Engineer: The site we want to cover is awkward. Acidic Glu37, Glu94, Asp101 and Glu102 lie among basic Arg50, Arg59 and Arg105, with greasy Leu41, Val52 and Leu54 close by. A binder has to match charges without burying a mismatch, and still find something to pack on. The target is an arrestin-like N-terminal domain-containing protein from an unclassified planctomycete, and the binder is a nanobody, numbered sequentially along its chain.

Target sequence: MAKLGIELNGNKTVFAPGEPVEGRIEWHLDANPTALELSLLWYTSGKGTRDVGLCGTHRVEHPGSFGSDNFRFTLPPGPYSFSGRLISLIWTLELTSTPGDETVRQEIVLSPTGKEITLPAISPMPSGQDEPS
Starting nanobody: QVQLQESGGGLVQSGGSLRLSCAASRNSPYLHTMGWYRQAPGNQRELVASIRLSGSTDYVDSVKGRFTISRDIAENTVYLQMNSLNPEDTAVYYCKGQNIYGNEDLYYWGKGTQVTVSS

Predicted starting complex, target first:
């Protein structure tokens, strides 16, 4: 069965500006993809104008049908993650295969202190309530 | 909901050119990846070309040097310039878009546009 995975070092999901986001991607696919691309990005969700920012990419050309690879991104000074009543700003890693476009995502938090705020500022995607960390 | 609409298909002589367009509805979110796939009768649907938000492009080997994918992010539109067409390129061409939001359907397909290359 086809499988893509993102594994963050130490299962760390909350970061301060300038901190490295490190981990490993893994894949076991039914066919040989042309490429795998891991993106670190943020987007806004909610009412009003939607925005997106691409922080970085990690691309594996002709990766074969299975394997793993390490990645490291450095987070910029902002924007910070937040969960507002009308608009949220969400940071995510997104791993996608080509041509199949199989995709997995791993939400992370960028906060001023590198610690999760105890207020309801960051919410996982609405498919269930899981604590982000 | 993202709606994708292809245009630009048709009948063309071998050696000719066509330009396909695919527009996402104006109120759609920005799509992370957009691309073109094709399916000839009796065959599996195959990637032709894709372009990501990063600008990275991928092509199937059989179209490299002949086809060029591009996008206009502000118009939420993707294009495929198809040059030096041959009968092997005959297929229904489908536009595909990938949603940036993790809590919605990840992929959207257009209805397809027929490209027929006569010898």
């Amino acid at each position: 069965m086809a499988k893509l995975g993102i594994e963050l070092n130490g299962n760390k999901t909350v970061f301060a500006p300038g901190e490295p986001v490190e981990g490993r991607i893994e894949w076991h696919l039914d066919a040989n993809p042309t490429a795998l691309e891991l993106s670190l990005l943020w987007y806004t969700s909610g009412k009003g104008t939607r925005d997106v920012g691409l922080c970085g990419t990690h691309r594996v050309e002709h990766p074969g049908s299975f394997g793993s690879d390490n990645f490291r991104f450095t987070l910029p000074p902002g924007p910070y993650s937040f969960s507002g009543r009308l608009i949220s700003l969400i940071w995510t890693l997104e791993l996608t295969s080509t041509p199949g476009d199989e995709t997995v995502r791993q939400e992370i938090v960028l906060s001023p202190t590198g610690k999760e705020i105890t207020l309801p500022a960051i919410s996982p995607m609405p498919s269930g309530q899981d604590e982000p960390s | 909901q993202v709606q994708l609409q292809e245009s630009g298909g048709g009948l063309v002589q071998s050696g000719g050119s066509l330009r396909l367009s695919c527009a996402a509805s104006r109120n759609s979110p920005y799509l992370h990846t957009m691309g073109w796939y094709r399916q000839a009768p009796g065959n599996q649907r195959e990637l032709v070309a894709s372009i990501r938000l990063s600008g990275s492009t991928d092509y199937v080997d059989s179209v490299k040097g002949r086809f060029t994918i591009s996008r206009d992010i502000a118009e939420n539109t993707v294009y495929l310039q198809m040059n030096s067409l041959n009968p092997e390129d005959t297929a229904v061409y489908y536009c595909k878009g990938q949603n940036i939001y993790g809590n919605e359907d990840l992929y959207y397909w257009g209805k397809g546009t027929q490209v027929t290359v006569s010898s």

Analyst: Every complex here is a predicted structure, and every ranking comes from scoring that prediction; nothing is measured at the bench.

Engineer: Trial 1 changes arginine 52 to glutamate in CDR2 and tyrosine 107 to leucine in CDR3. What happens?

Analyst: Predicted binding is far weaker, so the start remains the current lead. There, Arg52 packs on target Glu37 and Thr96 and hydrogen-bonds Thr98, while Tyr107 packs on Asp101 and bonds its backbone. The variant gets no reliable placement. Glutamate probably suffers from facing Glu37, but the two changes aren't separated.

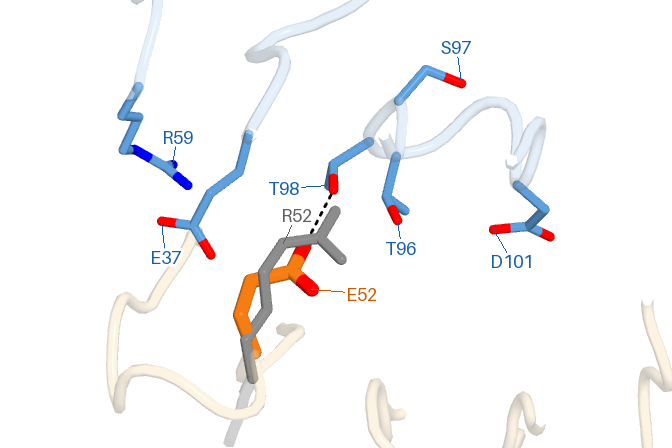
Close-up of arginine 52 to glutamate, with the old side chain gray, the new one orange, and target residues including Glu37, Thr96 and Thr98 blue. In every panel, a dashed line is a polar contact in that particular model; the description keeps to bonds found in a majority of the models.

Engineer: Trial 2 changes histidine 32 to aspartate in CDR1 and aspartate 105 to leucine in CDR3.

Analyst: It ranks higher and becomes the current lead. His32 gives up a hydrogen bond and packing on target Glu94, and Asp32 now sits near that like charge, which looks unfavorable. Leu105, however, packs on Thr103 where Asp105 had no steady contact. That added packing may help, though the pair can't be split.

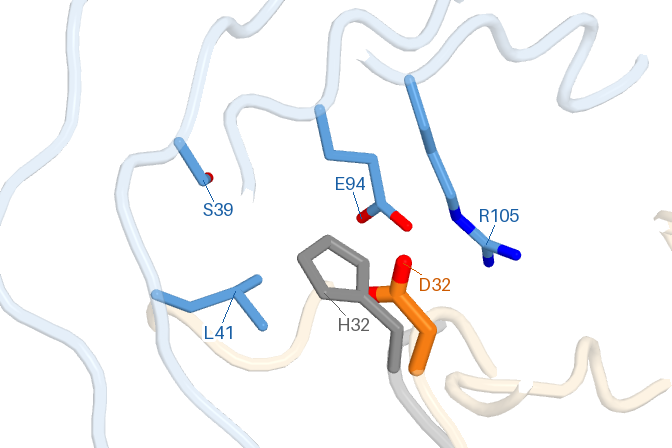
Close-up of histidine 32 to aspartate, with target residues Ser39, Leu41, Glu94 and Arg105.

Engineer: Trial 3 changes leucine 53 to histidine in CDR2 and glutamine 98 to glutamate in CDR3.

Analyst: Computed binding goes down sharply, and the lead stands. Leu53 only grazes target Val52, whereas Gln98 hydrogen-bonds Thr103. The model can't place the variant with confidence, so its contacts don't say which change does the harm. A new negative charge near Asp101 and Glu102 is one plausible cost.

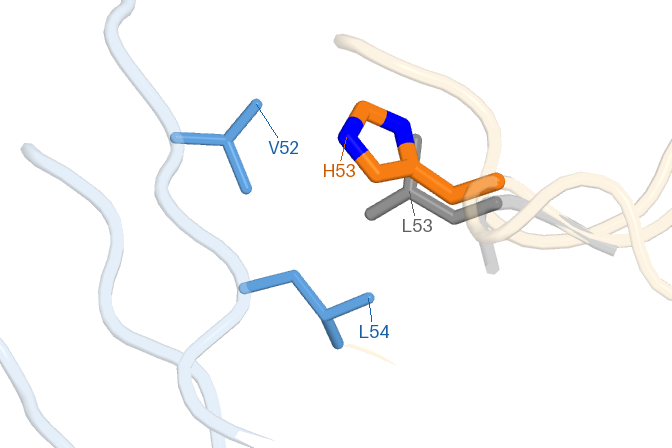
Close-up of leucine 53 to histidine, the variant laid onto the earlier design's pose, with target residues Val52 and Leu54.

Engineer: Trial 4 changes aspartate 32 to leucine and leucine 53 to glycine.

Analyst: It scores far below the current lead and is dropped. Asp32 has only its uneasy closeness to target Glu94 to lose, and Leu53 only a slight touch on Val52. Such thin contacts don't explain so large a fall, and the new pose is too uncertain to help.

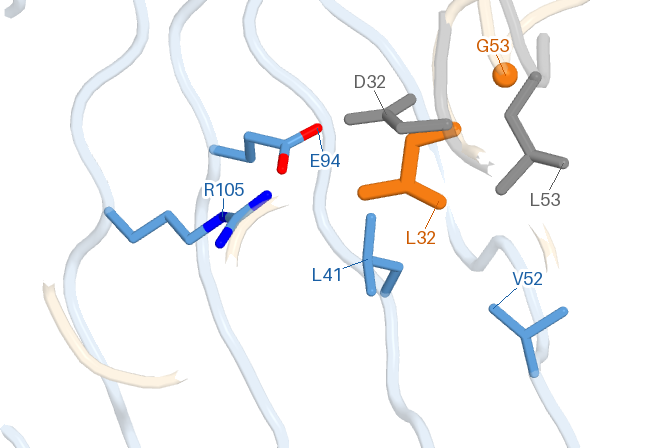
Close-up of aspartate 32 to leucine and leucine 53 to glycine, the variant laid onto the earlier design's pose, with target residues Leu41, Val52, Glu94 and Arg105.

Engineer: Trial 5 changes serine 54 to threonine in CDR2 and tyrosine 107 to asparagine.

Analyst: Predicted binding is much weaker; the lead is unchanged. Ser54 hydrogen-bonds target Glu37, and Tyr107 both packs on Asp101 and bonds its backbone. Asparagine is polar but lacks the aromatic ring, so lost packing may contribute. No trustworthy pose emerges to test that.

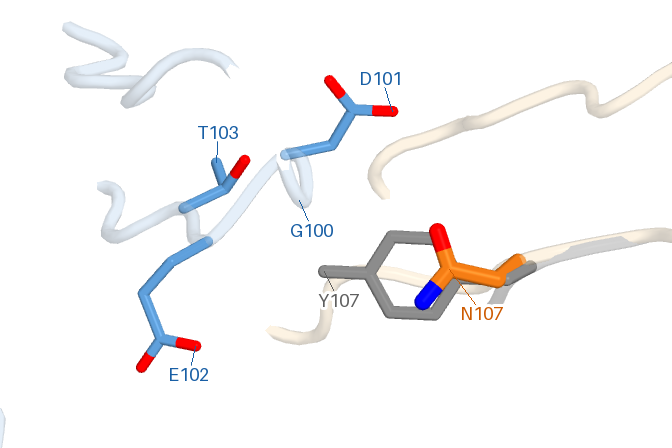
Close-up of tyrosine 107 to asparagine, the variant laid onto the earlier design's pose, with target residues Gly100, Asp101, Glu102 and Thr103.

Engineer: Trial 6 changes aspartate 32 to leucine again, now with tyrosine 107 to arginine.

Analyst: It ranks level with the current lead, so it isn't carried forward. The pose shifts: Leu32 packs on target Arg105, and Arg107 hydrogen-bonds the backbone of Gly100. Binder Arg52 gains a salt bridge with Glu37, but Asn99 and Gly102 lose backbone hydrogen bonds to Arg105. Gains and losses may roughly cancel.

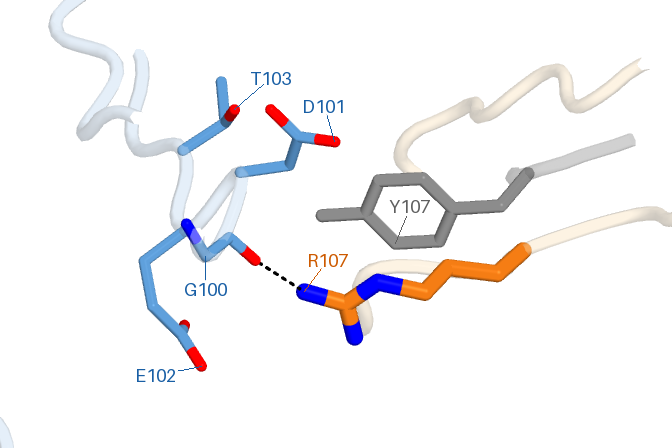
Close-up of tyrosine 107 to arginine, with target residues Gly100, Asp101, Glu102 and Thr103.

Engineer: Trial 7 changes arginine 52 to lysine and tyrosine 101 to arginine in CDR3.

Analyst: It falls far below the lead and is set aside. In the lead, Arg52 also forms a salt bridge with target Asp101, and Tyr101 packs on Tyr43 and Ser45. Lysine keeps the positive charge, so charge alone doesn't account for the drop; losing the aromatic Tyr101 may matter. The variant's pose is unreliable.

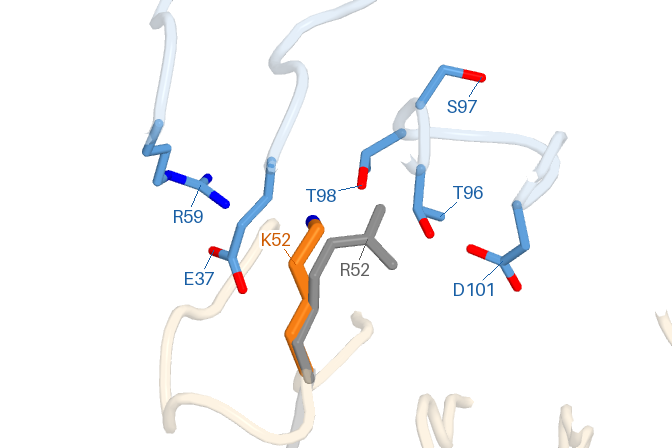
Close-up of arginine 52 to lysine, the variant laid onto the earlier design's pose, with target residues including Glu37, Arg59 and Asp101.

Engineer: Trial 8 changes arginine 52 to methionine and asparagine 99 to valine in CDR3.

Analyst: Again computed binding drops steeply, and the lead holds. Methionine can't replace the salt bridge to target Asp101 or the hydrogen bond to Thr98, a likely cost. Asn99 uses its backbone to bond Arg105, so its side chain's role is unclear. The model offers no dependable arrangement.

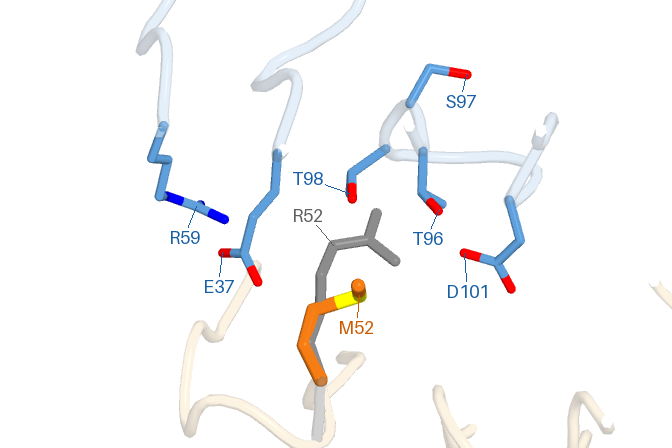
Close-up of arginine 52 to methionine, the variant laid onto the earlier design's pose, with target residues including Glu37, Thr98 and Asp101.

Engineer: Trial 9 changes serine 54 to threonine and glycine 102 to threonine in CDR3.

Analyst: Predicted binding is weaker, though this time the pose is readable; the lead stays. Thr54 trades the hydrogen bond to target Glu37 for packing on Leu54. Thr102 loses Gly102's backbone hydrogen bond to Arg105. Those lost polar contacts plausibly outweigh the gains, including an Arg52 salt bridge with Glu37.

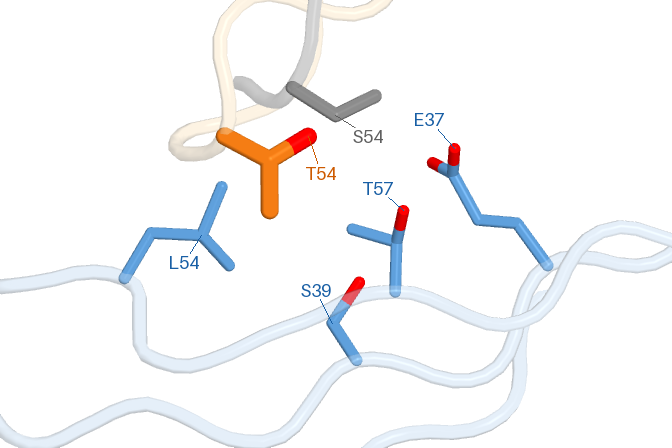
Close-up of serine 54 to threonine, with target residues Glu37, Ser39, Leu54 and Thr57.

Engineer: Trial 10 changes arginine 52 to isoleucine and tyrosine 107 to aspartate.

Analyst: It ranks far lower, leaving the lead in place. Isoleucine can't make Arg52's charged contacts, and Asp107 would bring negative charge toward target Asp101 and Glu102. Repulsion there is a reasonable suspicion, but the variant has no secure pose and the changes came together.

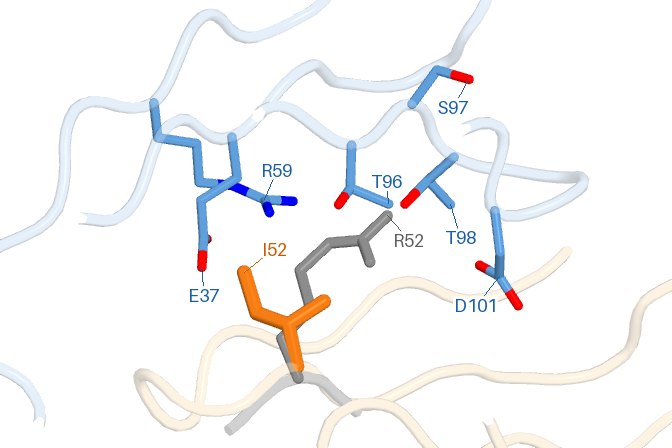
Close-up of arginine 52 to isoleucine, the variant laid onto the earlier design's pose, with target residues including Glu37, Thr96 and Asp101.

Engineer: Trial 11 makes a single change, isoleucine 100 to valine in CDR3.

Analyst: Predicted binding is stronger, and this becomes the current lead. Ile100 packs on target Tyr43 and Val52; Val100 packs on Arg105 instead as the pose shifts. Asp32 now forms a salt bridge with Arg50, and binder Ser50 hydrogen-bonds Asp101. The smaller side chain may permit this rearrangement, and here the credit belongs to one change.

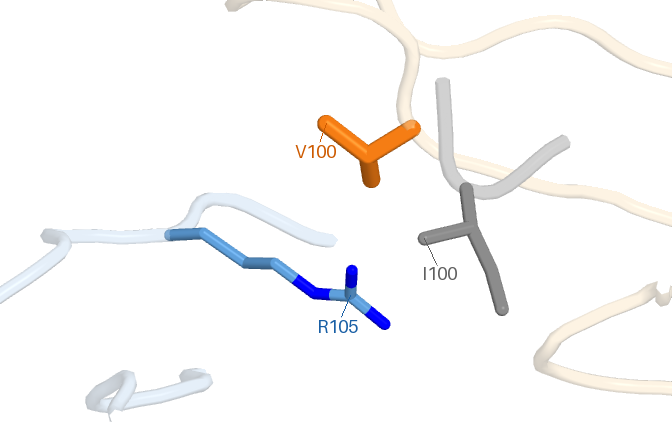
Close-up of isoleucine 100 to valine, the old binder laid onto the new pose, with target residue Arg105.

Engineer: Trial 12 changes tyrosine 30 to leucine in CDR1 and aspartate 58 to tyrosine in CDR2.

Analyst: Computed binding goes up by a large margin, and the pair is carried forward. Leu30 keeps packing on target Arg50 but loses Tyr30's hydrogen bond to the backbone of Gly48. Tyr58 gives up Asp58's salt bridge with Arg59 and packs on Thr98 and Pro99. The broader aromatic surface may help there, though neither change is isolated.

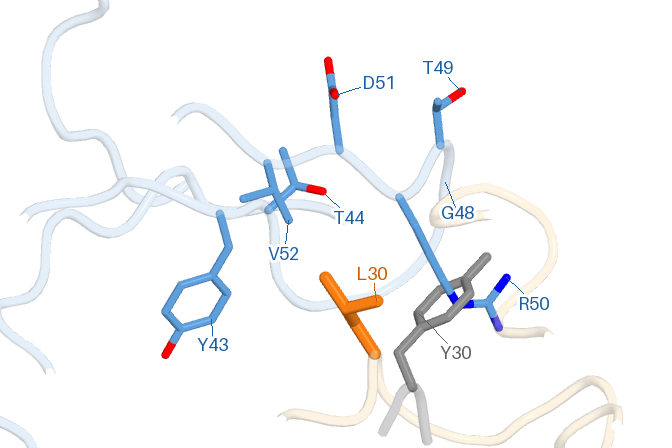
Close-up of tyrosine 30 to leucine, with target residues including Gly48, Arg50 and Val52.

Engineer: Trial 13 changes arginine 52 to leucine and tyrosine 107 to arginine.

Analyst: It scores above the lead and replaces it. Leu52 drops Arg52's salt bridges to target Glu37 and Asp101 but still packs on Glu37 and Thr96. Arg107 gains a salt bridge with Glu102 and a hydrogen bond to the backbone of Gly100, where Tyr107 had no steady contact. That new charge pairing may compensate for what position 52 gives up.

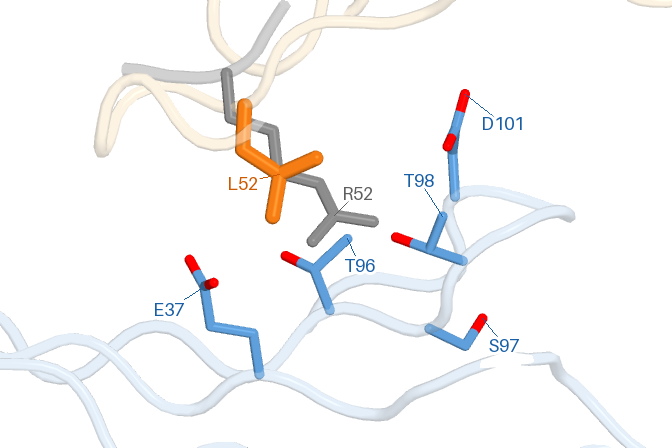
Close-up of arginine 52 to leucine, with target residues Glu37, Thr96, Ser97, Thr98 and Asp101.

Engineer: Trial 14 changes aspartate 32 to tyrosine and leucine 105 to asparagine.

Analyst: Predicted binding is far weaker, and the lead remains. Tyr32 packs on target Glu94 and Thr103 but loses Asp32's salt bridge with Arg105. Asn105 swaps packing on Glu102 and Thr103 for a hydrogen bond to Thr103's backbone. Losing both the charge pair and the greasy contact is a likely cost, of unknown shares.

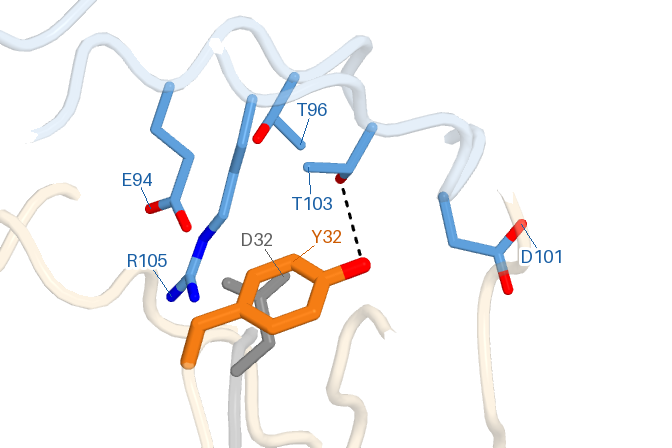
Close-up of aspartate 32 to tyrosine, with target residues Glu94, Thr96, Asp101, Thr103 and Arg105.

Engineer: Trial 15 changes serine 54 to histidine and arginine 107 to asparagine.

Analyst: It ranks far below the lead and isn't kept. His54 actually gains contacts, hydrogen-bonding target Glu37 and Ser39 and packing on Leu41 and Leu54. Asn107, however, has no steady contact, so the salt bridge with Glu102 is gone. That loss may weigh heavily, alongside Leu53's lost packing on Leu41.

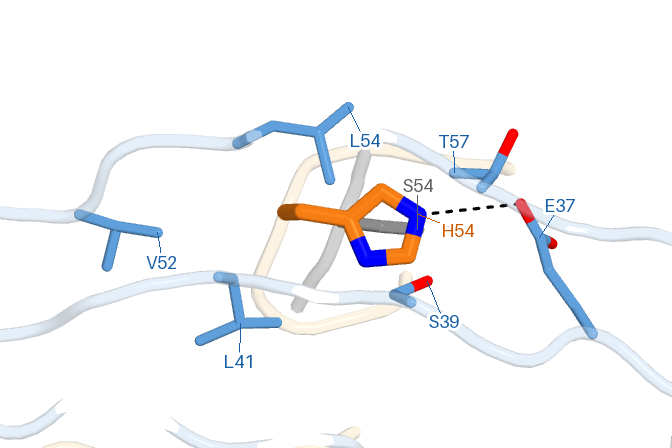
Close-up of serine 54 to histidine, with target residues including Glu37, Ser39, Leu41 and Leu54.

Engineer: Which design stands best overall?

Analyst: The design from trial 13, which ranks far above the start and has a confidently predicted interface.

Final nanobody: QVQLQESGGGLVQSGGSLRLSCAASRNSPLLDTMGWYRQAPGNQRELVASILLSGSTYYVDSVKGRFTISRDIAENTVYLQMNSLNPEDTAVYYCKGQNVYGNELLRYWGKGTQVTVSS

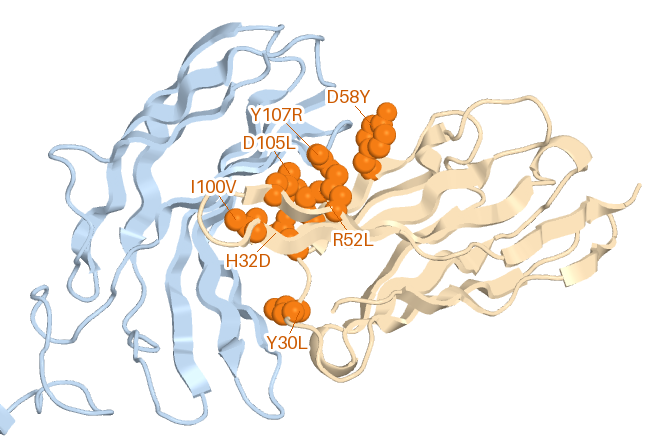
The whole final complex, with the target pale blue, the binder pale orange, and the side chains that differ from the start as orange spheres.

Engineer: So what does this target want from a binder?

Analyst: The predictions favor a small hydrophobic residue at 100, where valine over isoleucine is the one isolated gain. They also favor leucine at 30 and tyrosine at 58, packing on target Arg50 and around Pro99, but those arrived together. Leucine at 105 suits Thr103 and Glu102, again with its credit shared.

At 107, arginine can pair with Glu102; leucine, asparagine and aspartate all appear in losing pairs. At 32, aspartate can pair with Arg105 despite Glu94 nearby. Leucine there gives one tie and one heavy loss, so it isn't ruled out. Serine 54, which hydrogen-bonds Glu37, is best left alone: threonine and histidine appear only in losing pairs.

Position 52 depends on context. Leucine succeeds alongside Arg107, while glutamate, lysine, methionine and isoleucine fail in other pairings, so no simple charge rule fits. Keep Leu53 and Gln98 too, with the caution that their replacements were never tried alone. Above all, avoid adding negative charge beside Asp101 and Glu102, and don't count contacts as proof: His54 gains several in a design that still ranks far lower.